# Fitting a nanobody to a carrier domain

How does a binder grip a surface that mixes charged side chains, exposed backbone and small nonpolar patches? Each polar group it covers loses water and needs a new partner, and each side chain it brings needs room. That is the problem posed by this helix-and-loop site on a carrier domain-containing protein from Actinomycetes.

Target sequence: MNTHDARQAVLDSLLMIAPEADPQRIDPDDPLREAAGLDSLDFLSFVENLSTRTGTRIEESDYDDLATIADATAFVQRAA

Starting nanobody sequence: QVQLVESGGGLVRTGGSLRLSCAASGSTSSILAYKWYRQAPGLQREWIATITVNGYVFYASSVEGRFTGSRENEETVYLYLNNLEPEDTAVYYCEVVLRGRRESYWGQGTQVTVSS

Predicted complex (target, then binder):
Amino acid sequence: MNTHDARQAVLDSLLMIAPEADPQRIDPDDPLREAAGLDSLDFLSFVENLSTRTGTRIEESDYDDLATIADATAFVQRAA
Amino acid sequence: QVQLVESGGGLVRTGGSLRLSCAASGSTSSILAYKWYRQAPGLQREWIATITVNGYVFYASSVEGRFTGSRENEETVYLYLNNLEPEDTAVYYCEVVLRGRRESYWGQGTQVTVSS
């Protein structure tokens, strides 16, 4: 998956949980949970959405790689 | 350590078909995806397909509709090359992506040659 498609998969997965978020106002390097106002259940839902959309198997040991939009994009680009 | 072996390349005429195989061995317990690339002489390696652990397949636009990826099992994937053109002539490589590792694990490649 190229970088553009990987970023879109991340943003789409995030917008399913936080539909009022403005992707243009979120810095790709900001902590994603804080920038989008996600609690712990929201983050788990984000992970499930991303996994289903990309066909990746995301485990708890991967969460440090999903800290920012940029991190999650790089994870998807590598794994999908 | 993971070892990858690509196979199934060969010489075919324009319009022909081939099935490439990628077999992984060694420490394969954390596979996230298999990726197919090709490299024609004098060009950079081009990503062409990804087969994820959950069986999803993503394609580069240059091959979509002609190439089909599939997963046989956790250690083996295929790439079906259909309607081959001379521009598809390249060495085809498989990469395995492992969780928690940044290193690329690649095979030695398999040559595909498409004659007019």
């Amino acid at each position: 998956m190229n970088t553009h498609d990987a970023r879109q998969a991340v943003l789409d997965s995030l917008l399913m949980i936080a539909p009022e978020a403005d992707p243009q106002r979120i810095d790709p390097d900001d902590p994603l949970r804080e920038a989008a106002g996600l609690d712990s259940l929201d983050f788990l839902s984000f992970v499930e959405n991303l996994s289903t959309r990309t066909g990746t198997r995301i485990e708890e040991s991967d969460y440090d790689d999903l800290a920012t939009i940029a991190d999650a994009t790089a994870f998807v680009q590598r794994a999908a | 350590q993971v070892q990858l072996v690509e196979s199934g390349g060969g010489l075919v005429r324009t319009g022909g078909s081939l099935r490439l195989s990628c077999a992984a061995s060694g420490s394969t317990s954390s596979i996230l995806a298999y990726k197919w690339y090709r490299q024609a002489p004098g060009l950079q390696r081009e990503w062409i397909a990804t087969i994820t652990v959950n069986g999803y397949v993503f394609y580069a636009s240059s091959v979509e509709g002609r190439f089909t990826g599939s997963r046989e099992n956790e250690e083996t994937v295929y790439l079906y090359l259909n309607n081959l053109e001379p521009e598809d002539t390249a060495v085809y490589y498989c990469e395995v992506v492992l969780r928690g590792r940044r290193e690329s694990y690649w095979g030695q490649g398999t040559q595909v040659t498409v004659s007019s």

None of these binders has been made or tested; all structures and binding effects are computed. Numbering runs sequentially along each chain, not by an antibody scheme, and residues belong to the binder unless marked as the target's. Each step makes one change to the parent, the best design so far.

## CDR1 and CDR3 at the target's helices

Step 1. Does Val97 to Ile improve binding, or is it a liability?

Prediction: It's a liability. Val97 in CDR3 rests against target Arg78, whereas the Ile variant has no reliable pose. Ile adds only one carbon, which suggests little spare room.

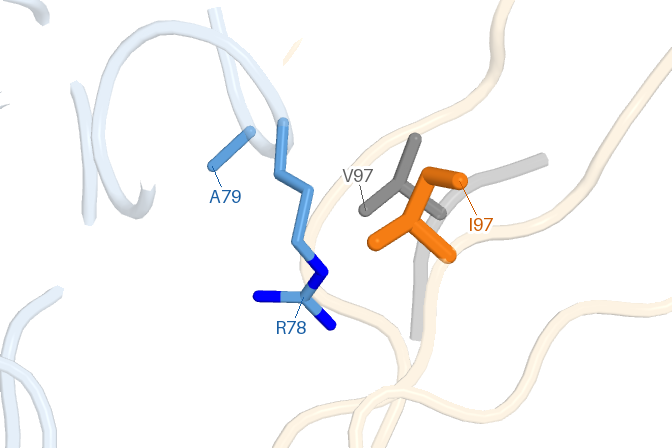
Val97 to Ile near target Arg78 and Ala79, with the old side chain gray, the new one orange and target residues blue. Throughout, dashed lines are the polar contacts of just the one model drawn; the text goes by what most predictions agree on, which may be fewer bonds.

Step 2. Is Leu32 to Phe likely to strengthen binding?

Prediction: No, it probably weakens it greatly. Leu32 in CDR1 covers target Phe75 and Ala79. With Phe, the binder cannot be placed with confidence, perhaps because a rigid ring fits this nonpolar patch poorly.

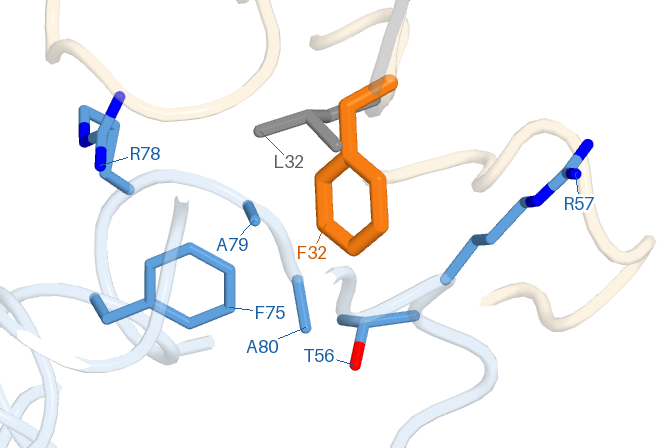
Leu32 to Phe, overlaid on the parent's pose near target Phe75 and Ala79.

Step 3. What is the effect of Arg102 to Lys on binding?

Prediction: Neutral. Arg102 in CDR3 forms a salt bridge with target Asp65, while Lys keeps the charge but makes no lasting contact. This particular bridge appears dispensable.

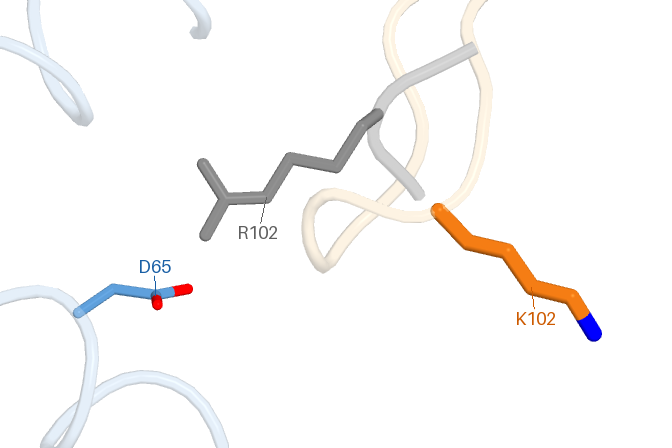
Arg102 to Lys near target Asp65.

Step 4. Is the Val97 to Arg version a better binder than the parent?

Prediction: No, it's a much poorer binder. Valine's contact with target Arg78 gives way to an uncertain pose. A long, positive side chain beside another arginine probably adds repulsion to crowding.

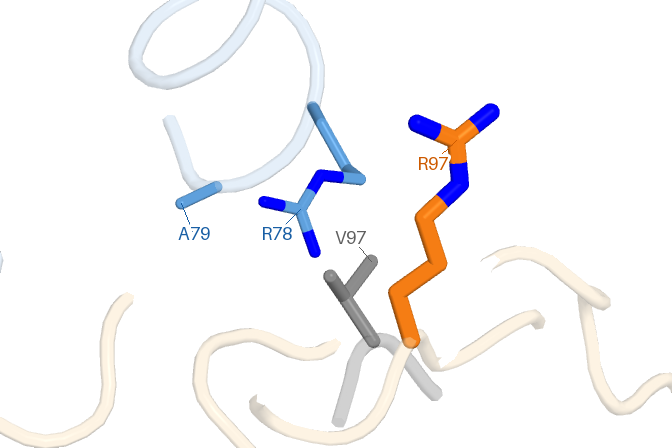
Val97 to Arg, overlaid on the parent's pose near target Arg78 and Ala79.

## CDR2 and CDR3 along the target's loop

Step 5. Does Tyr56 to Phe help binding, or hurt it?

Prediction: Neither; it's neutral. Tyr56 in CDR2 hydrogen-bonds to the backbone of target Thr52 and lies against target Thr54 and Gly55. Phe gives up the bond but keeps the packing, so the hydroxyl seems to add little.

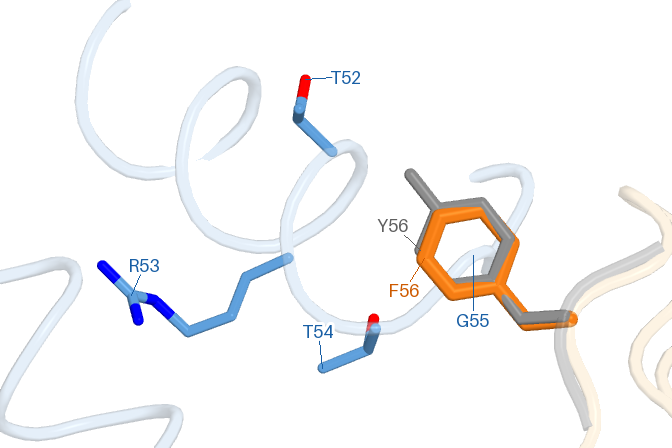
Tyr56 to Phe near target Thr52, Thr54 and Gly55.

Step 6. Is Tyr56 to Glu likely to tighten binding?

Prediction: No, it probably weakens it severely. No dependable pose remains. Glu removes the ring that Tyr and Phe both lay on target Thr54 and Gly55, and its charge may be unwelcome near backbone carbonyls.

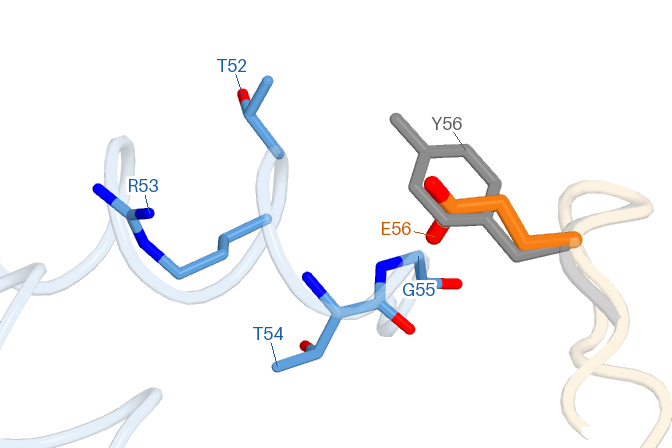
Tyr56 to Glu, overlaid on the parent's pose near target Thr52, Thr54 and Gly55.

Step 7. What does Arg99 to Ala do to binding?

Prediction: The effect is strongly negative. Arg99 in CDR3 forms salt bridges with target Glu59 and Asp62 and a hydrogen bond to the backbone of target Arg57. Ala can supply none of these, which plausibly explains why the pose becomes uncertain.

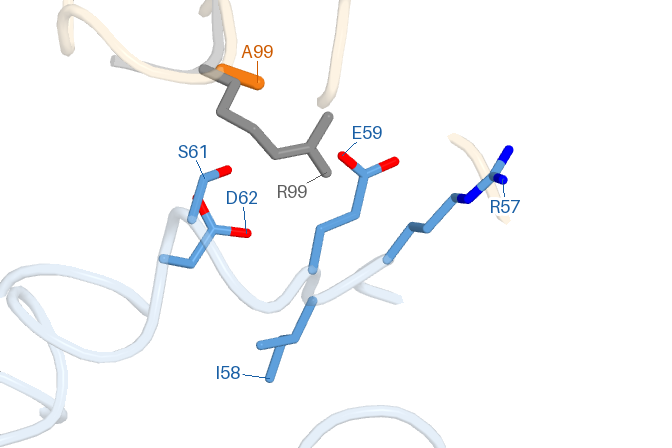
Arg99 to Ala, overlaid on the parent's pose near target Arg57, Glu59 and Asp62.

Step 8. Does the Asn54 to Leu version bind better than the parent?

Prediction: Yes, it's a much better binder. Asn54 in CDR2 hydrogen-bonds to the backbone of target Gly55 and Thr56. Leu keeps only the backbone-to-backbone bond with Gly55, but extends the packing from Gly55 to Thr56. Nonpolar cover seems worth more here than the amide's bonds, even though Leu32 loses touch with target Phe75. This variant becomes the parent.

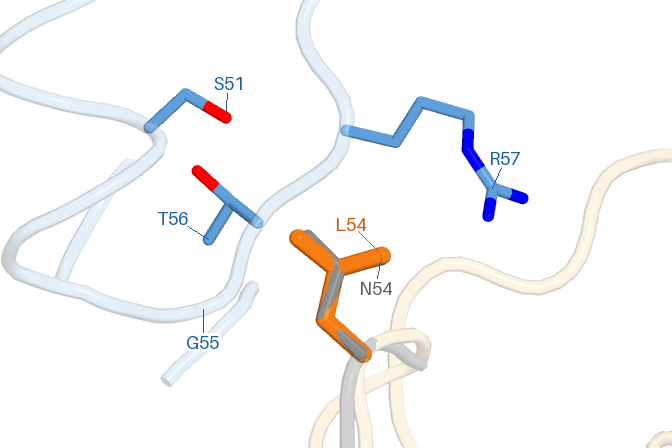
Asn54 to Leu near target Gly55, Thr56 and Arg57.

Step 9. Is Phe58 to Ile an asset for binding, or a liability?

Prediction: It's a liability. Phe58 in CDR2 spans target Met1, Thr54 and Ala80. Ile reaches only Ala80, and Tyr56 stops packing against target Thr52. The broad ring appears to join surfaces that a smaller side chain cannot.

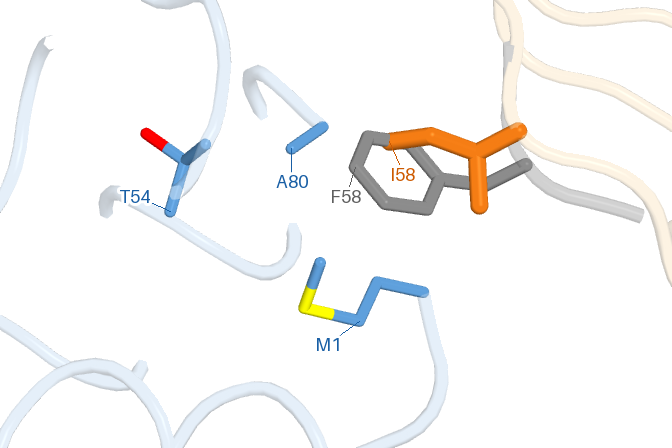
Phe58 to Ile near target Met1, Thr54 and Ala80.

Step 10. With Leu54 in place, is Val97 to Arg likely to strengthen binding?

Prediction: No, it probably weakens it greatly. Valine's packing against target Arg78 is again replaced by an unreliable pose. The change in CDR2 does not seem to relieve the crowding or repulsion here.

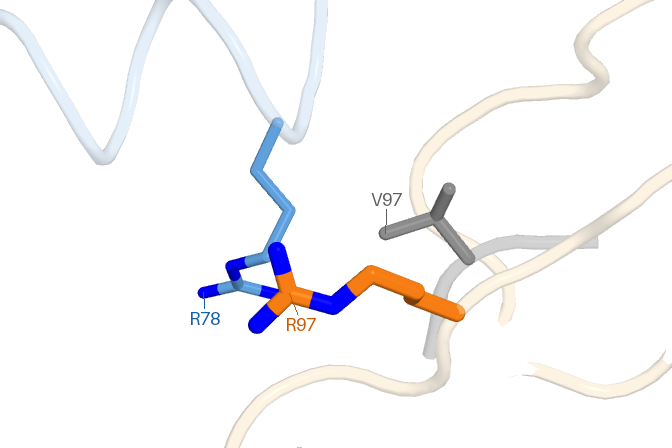
Val97 to Arg, overlaid on the Leu54 parent's pose near target Arg78.

Step 11. How does Val53 to Ala affect binding?

Prediction: Positively. Val53 in CDR2 leans on target Arg57, and Ala keeps that contact while adding a hydrogen bond from its own backbone. Leu54 gains packing on target Arg57 and Leu32 regains target Phe75, though framework Trp47 loses target Met1. The smaller side chain may let the loop settle closer. This change is carried forward too.

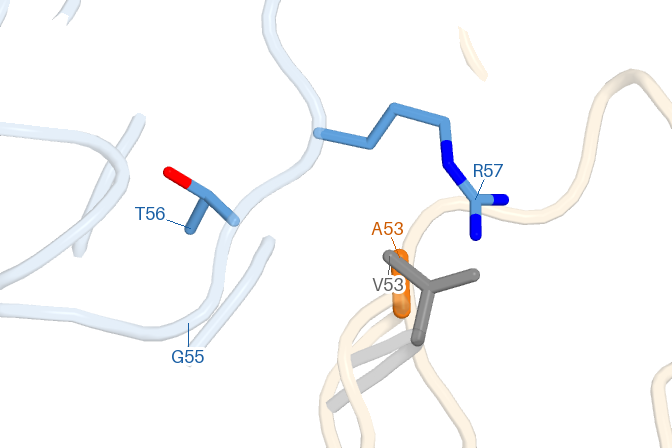
Val53 to Ala near target Gly55, Thr56 and Arg57.

Step 12. Is the Leu54 to Tyr version a better binder than the parent?

Prediction: No, it's a poorer binder. Tyr retains leucine's backbone bond with target Gly55 and its packing on target Gly55, Thr56 and Arg57. However, Ala53 loses its hydrogen bond to target Arg57, suggesting that the larger ring nudges the loop out of position.

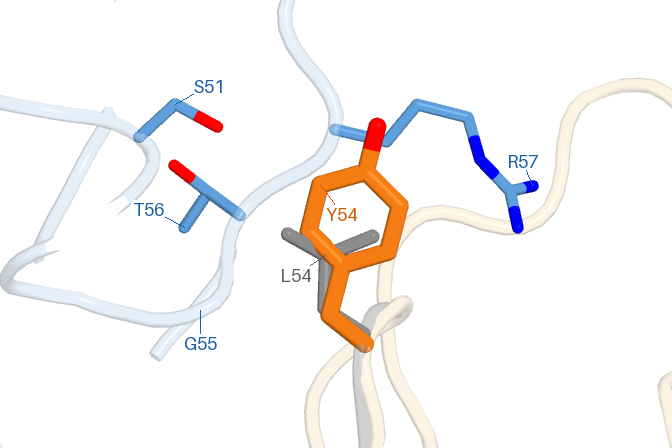
Leu54 to Tyr near target Gly55, Thr56 and Arg57.

## Around the target's C-terminal residues

Step 13. Does Thr50 to Ile improve binding, or impair it?

Prediction: It impairs it badly. Thr50 in CDR2 touches target Ala80 and hydrogen-bonds to its backbone; Ile keeps only the packing. Lys35 also loses its bonds to the backbone of target Gln77 and Arg78, and Phe58 loses target Thr54. A small hydroxyl-bearing residue seems to support this whole network.

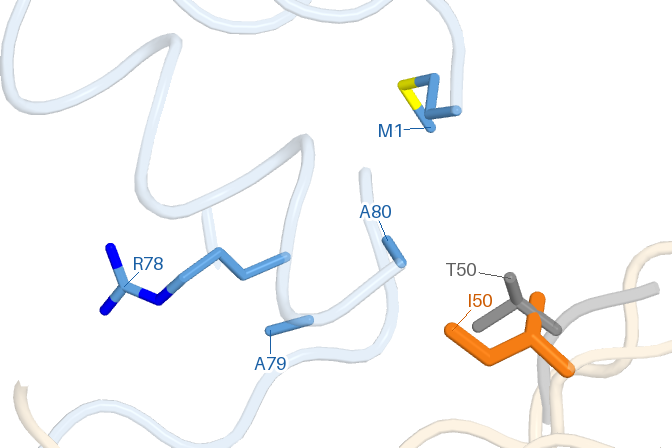
Thr50 to Ile near target Arg78, Ala79 and Ala80.

Step 14. Is Ala33 to Tyr likely to strengthen binding?

Prediction: No, it probably weakens it sharply. Ala33 in CDR1 sits against target Ala79, and the Tyr variant has no trustworthy pose. A space suited to a methyl group may be unable to hold a ring.

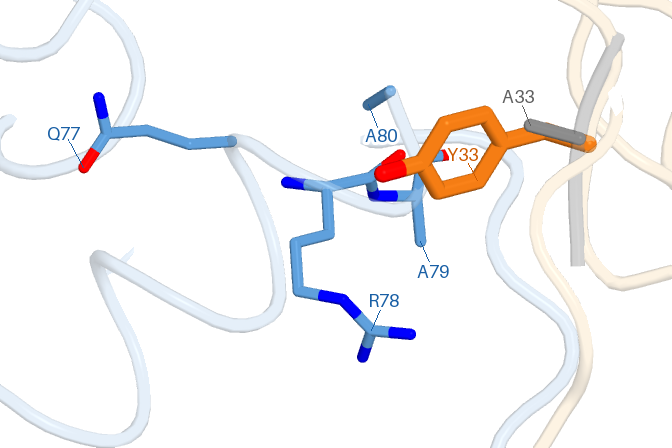
Ala33 to Tyr, overlaid on the parent's pose near target Arg78, Ala79 and Ala80.

Step 15. What is the effect of Thr50 to Phe on binding?

Prediction: Strongly negative. Threonine's bond and packing with target Ala80 give way to an uncertain placement. Like Ile, Phe adds bulk and lacks a hydroxyl, so either feature could be responsible.

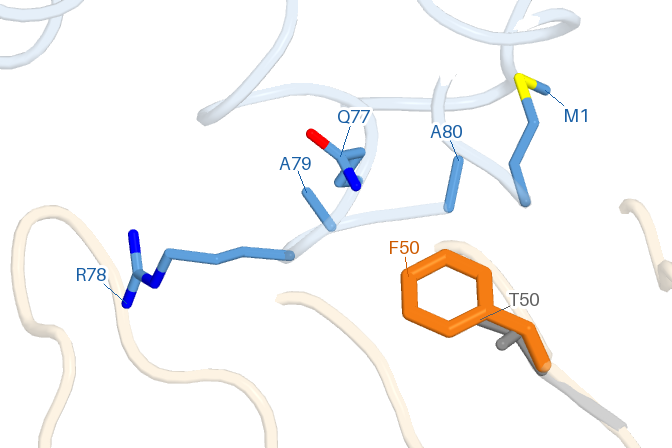
Thr50 to Phe, overlaid on the parent's pose near target Met1, Ala79 and Ala80.

Step 16. Does the Ala33 to Leu version bind better than the parent?

Prediction: No, it's a far poorer binder. Alanine's contact with target Ala79 is exchanged for a doubtful pose. Since aliphatic Leu and aromatic Tyr both fare badly, size is the likely obstacle.

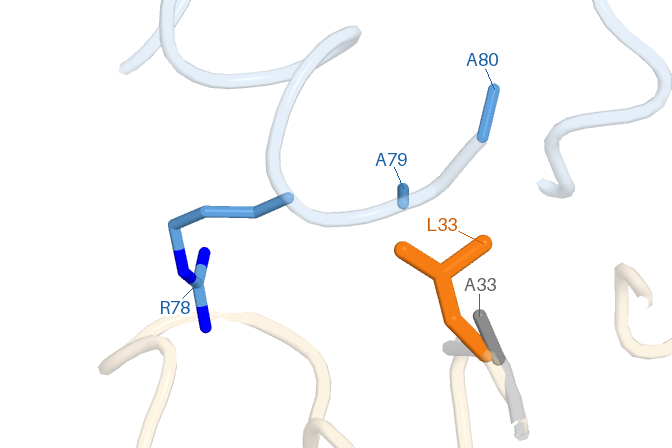
Ala33 to Leu, overlaid on the parent's pose near target Ala79 and Ala80.

Step 17. Does Arg101 to Glu improve binding, or is it a liability?

Prediction: Neither; it's neutral, and the parent stays. Arg101 in CDR3 forms a salt bridge with target Asp65 but also lies against the like-charged target Arg78. Glu only grazes Arg78. Losing an attraction and a repulsion together may leave the balance unchanged.

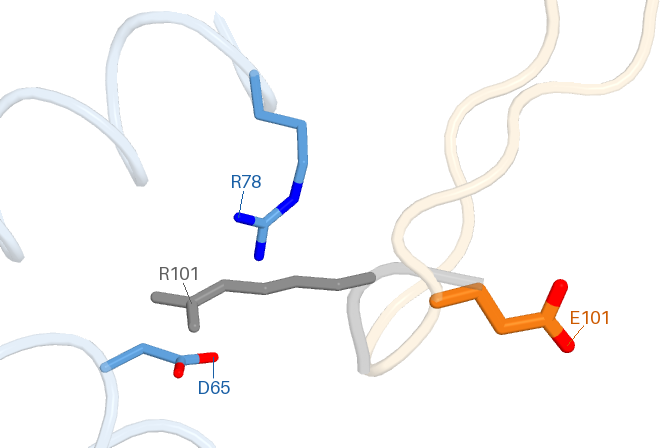
Arg101 to Glu near target Asp65 and Arg78.

## What this target wants from a binder

The best design carries Asn54 to Leu and Val53 to Ala. It has a confidently modelled interface and is predicted to bind far better than the starting nanobody.

Final sequence: QVQLVESGGGLVRTGGSLRLSCAASGSTSSILAYKWYRQAPGLQREWIATITALGYVFYASSVEGRFTGSRENEETVYLYLNNLEPEDTAVYYCEVVLRGRRESYWGQGTQVTVSS

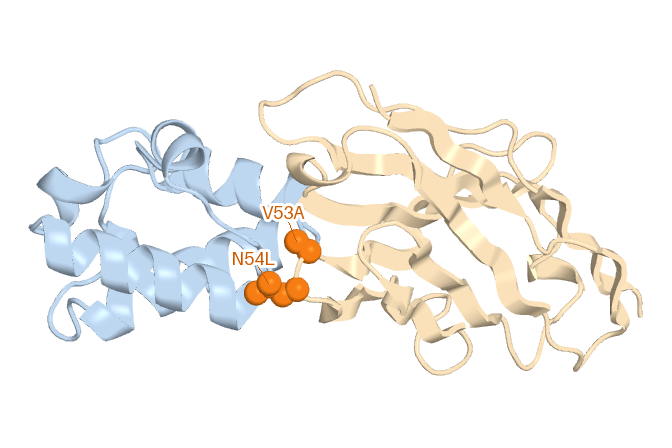
The whole final complex, with the target pale blue, the binder pale orange and side chains that differ from the start as orange spheres.

Along the target's Gly55 to Arg57 loop, the predictions favor close backbone contact, with a small Ala53 and a medium-sized, nonpolar Leu54. They also favor rings at binder positions 56 and 58, where Tyr or Phe serves at 56 and Phe outperforms Ile at 58.

At the target's C-terminal end, they favor a snug fit from Leu32, Ala33 and Val97, with Thr50 and Lys35 hydrogen-bonding to target backbone. Among the charges tested, Arg99 facing target Glu59 and Asp62 matters most, while the bridges to target Asp65 appear individually expendable.

The predictions argue against extra bulk at binder positions 32, 33, 50 and 97, a ring at 54, an acid at 56, a positive charge at 97, and trimming away Arg99.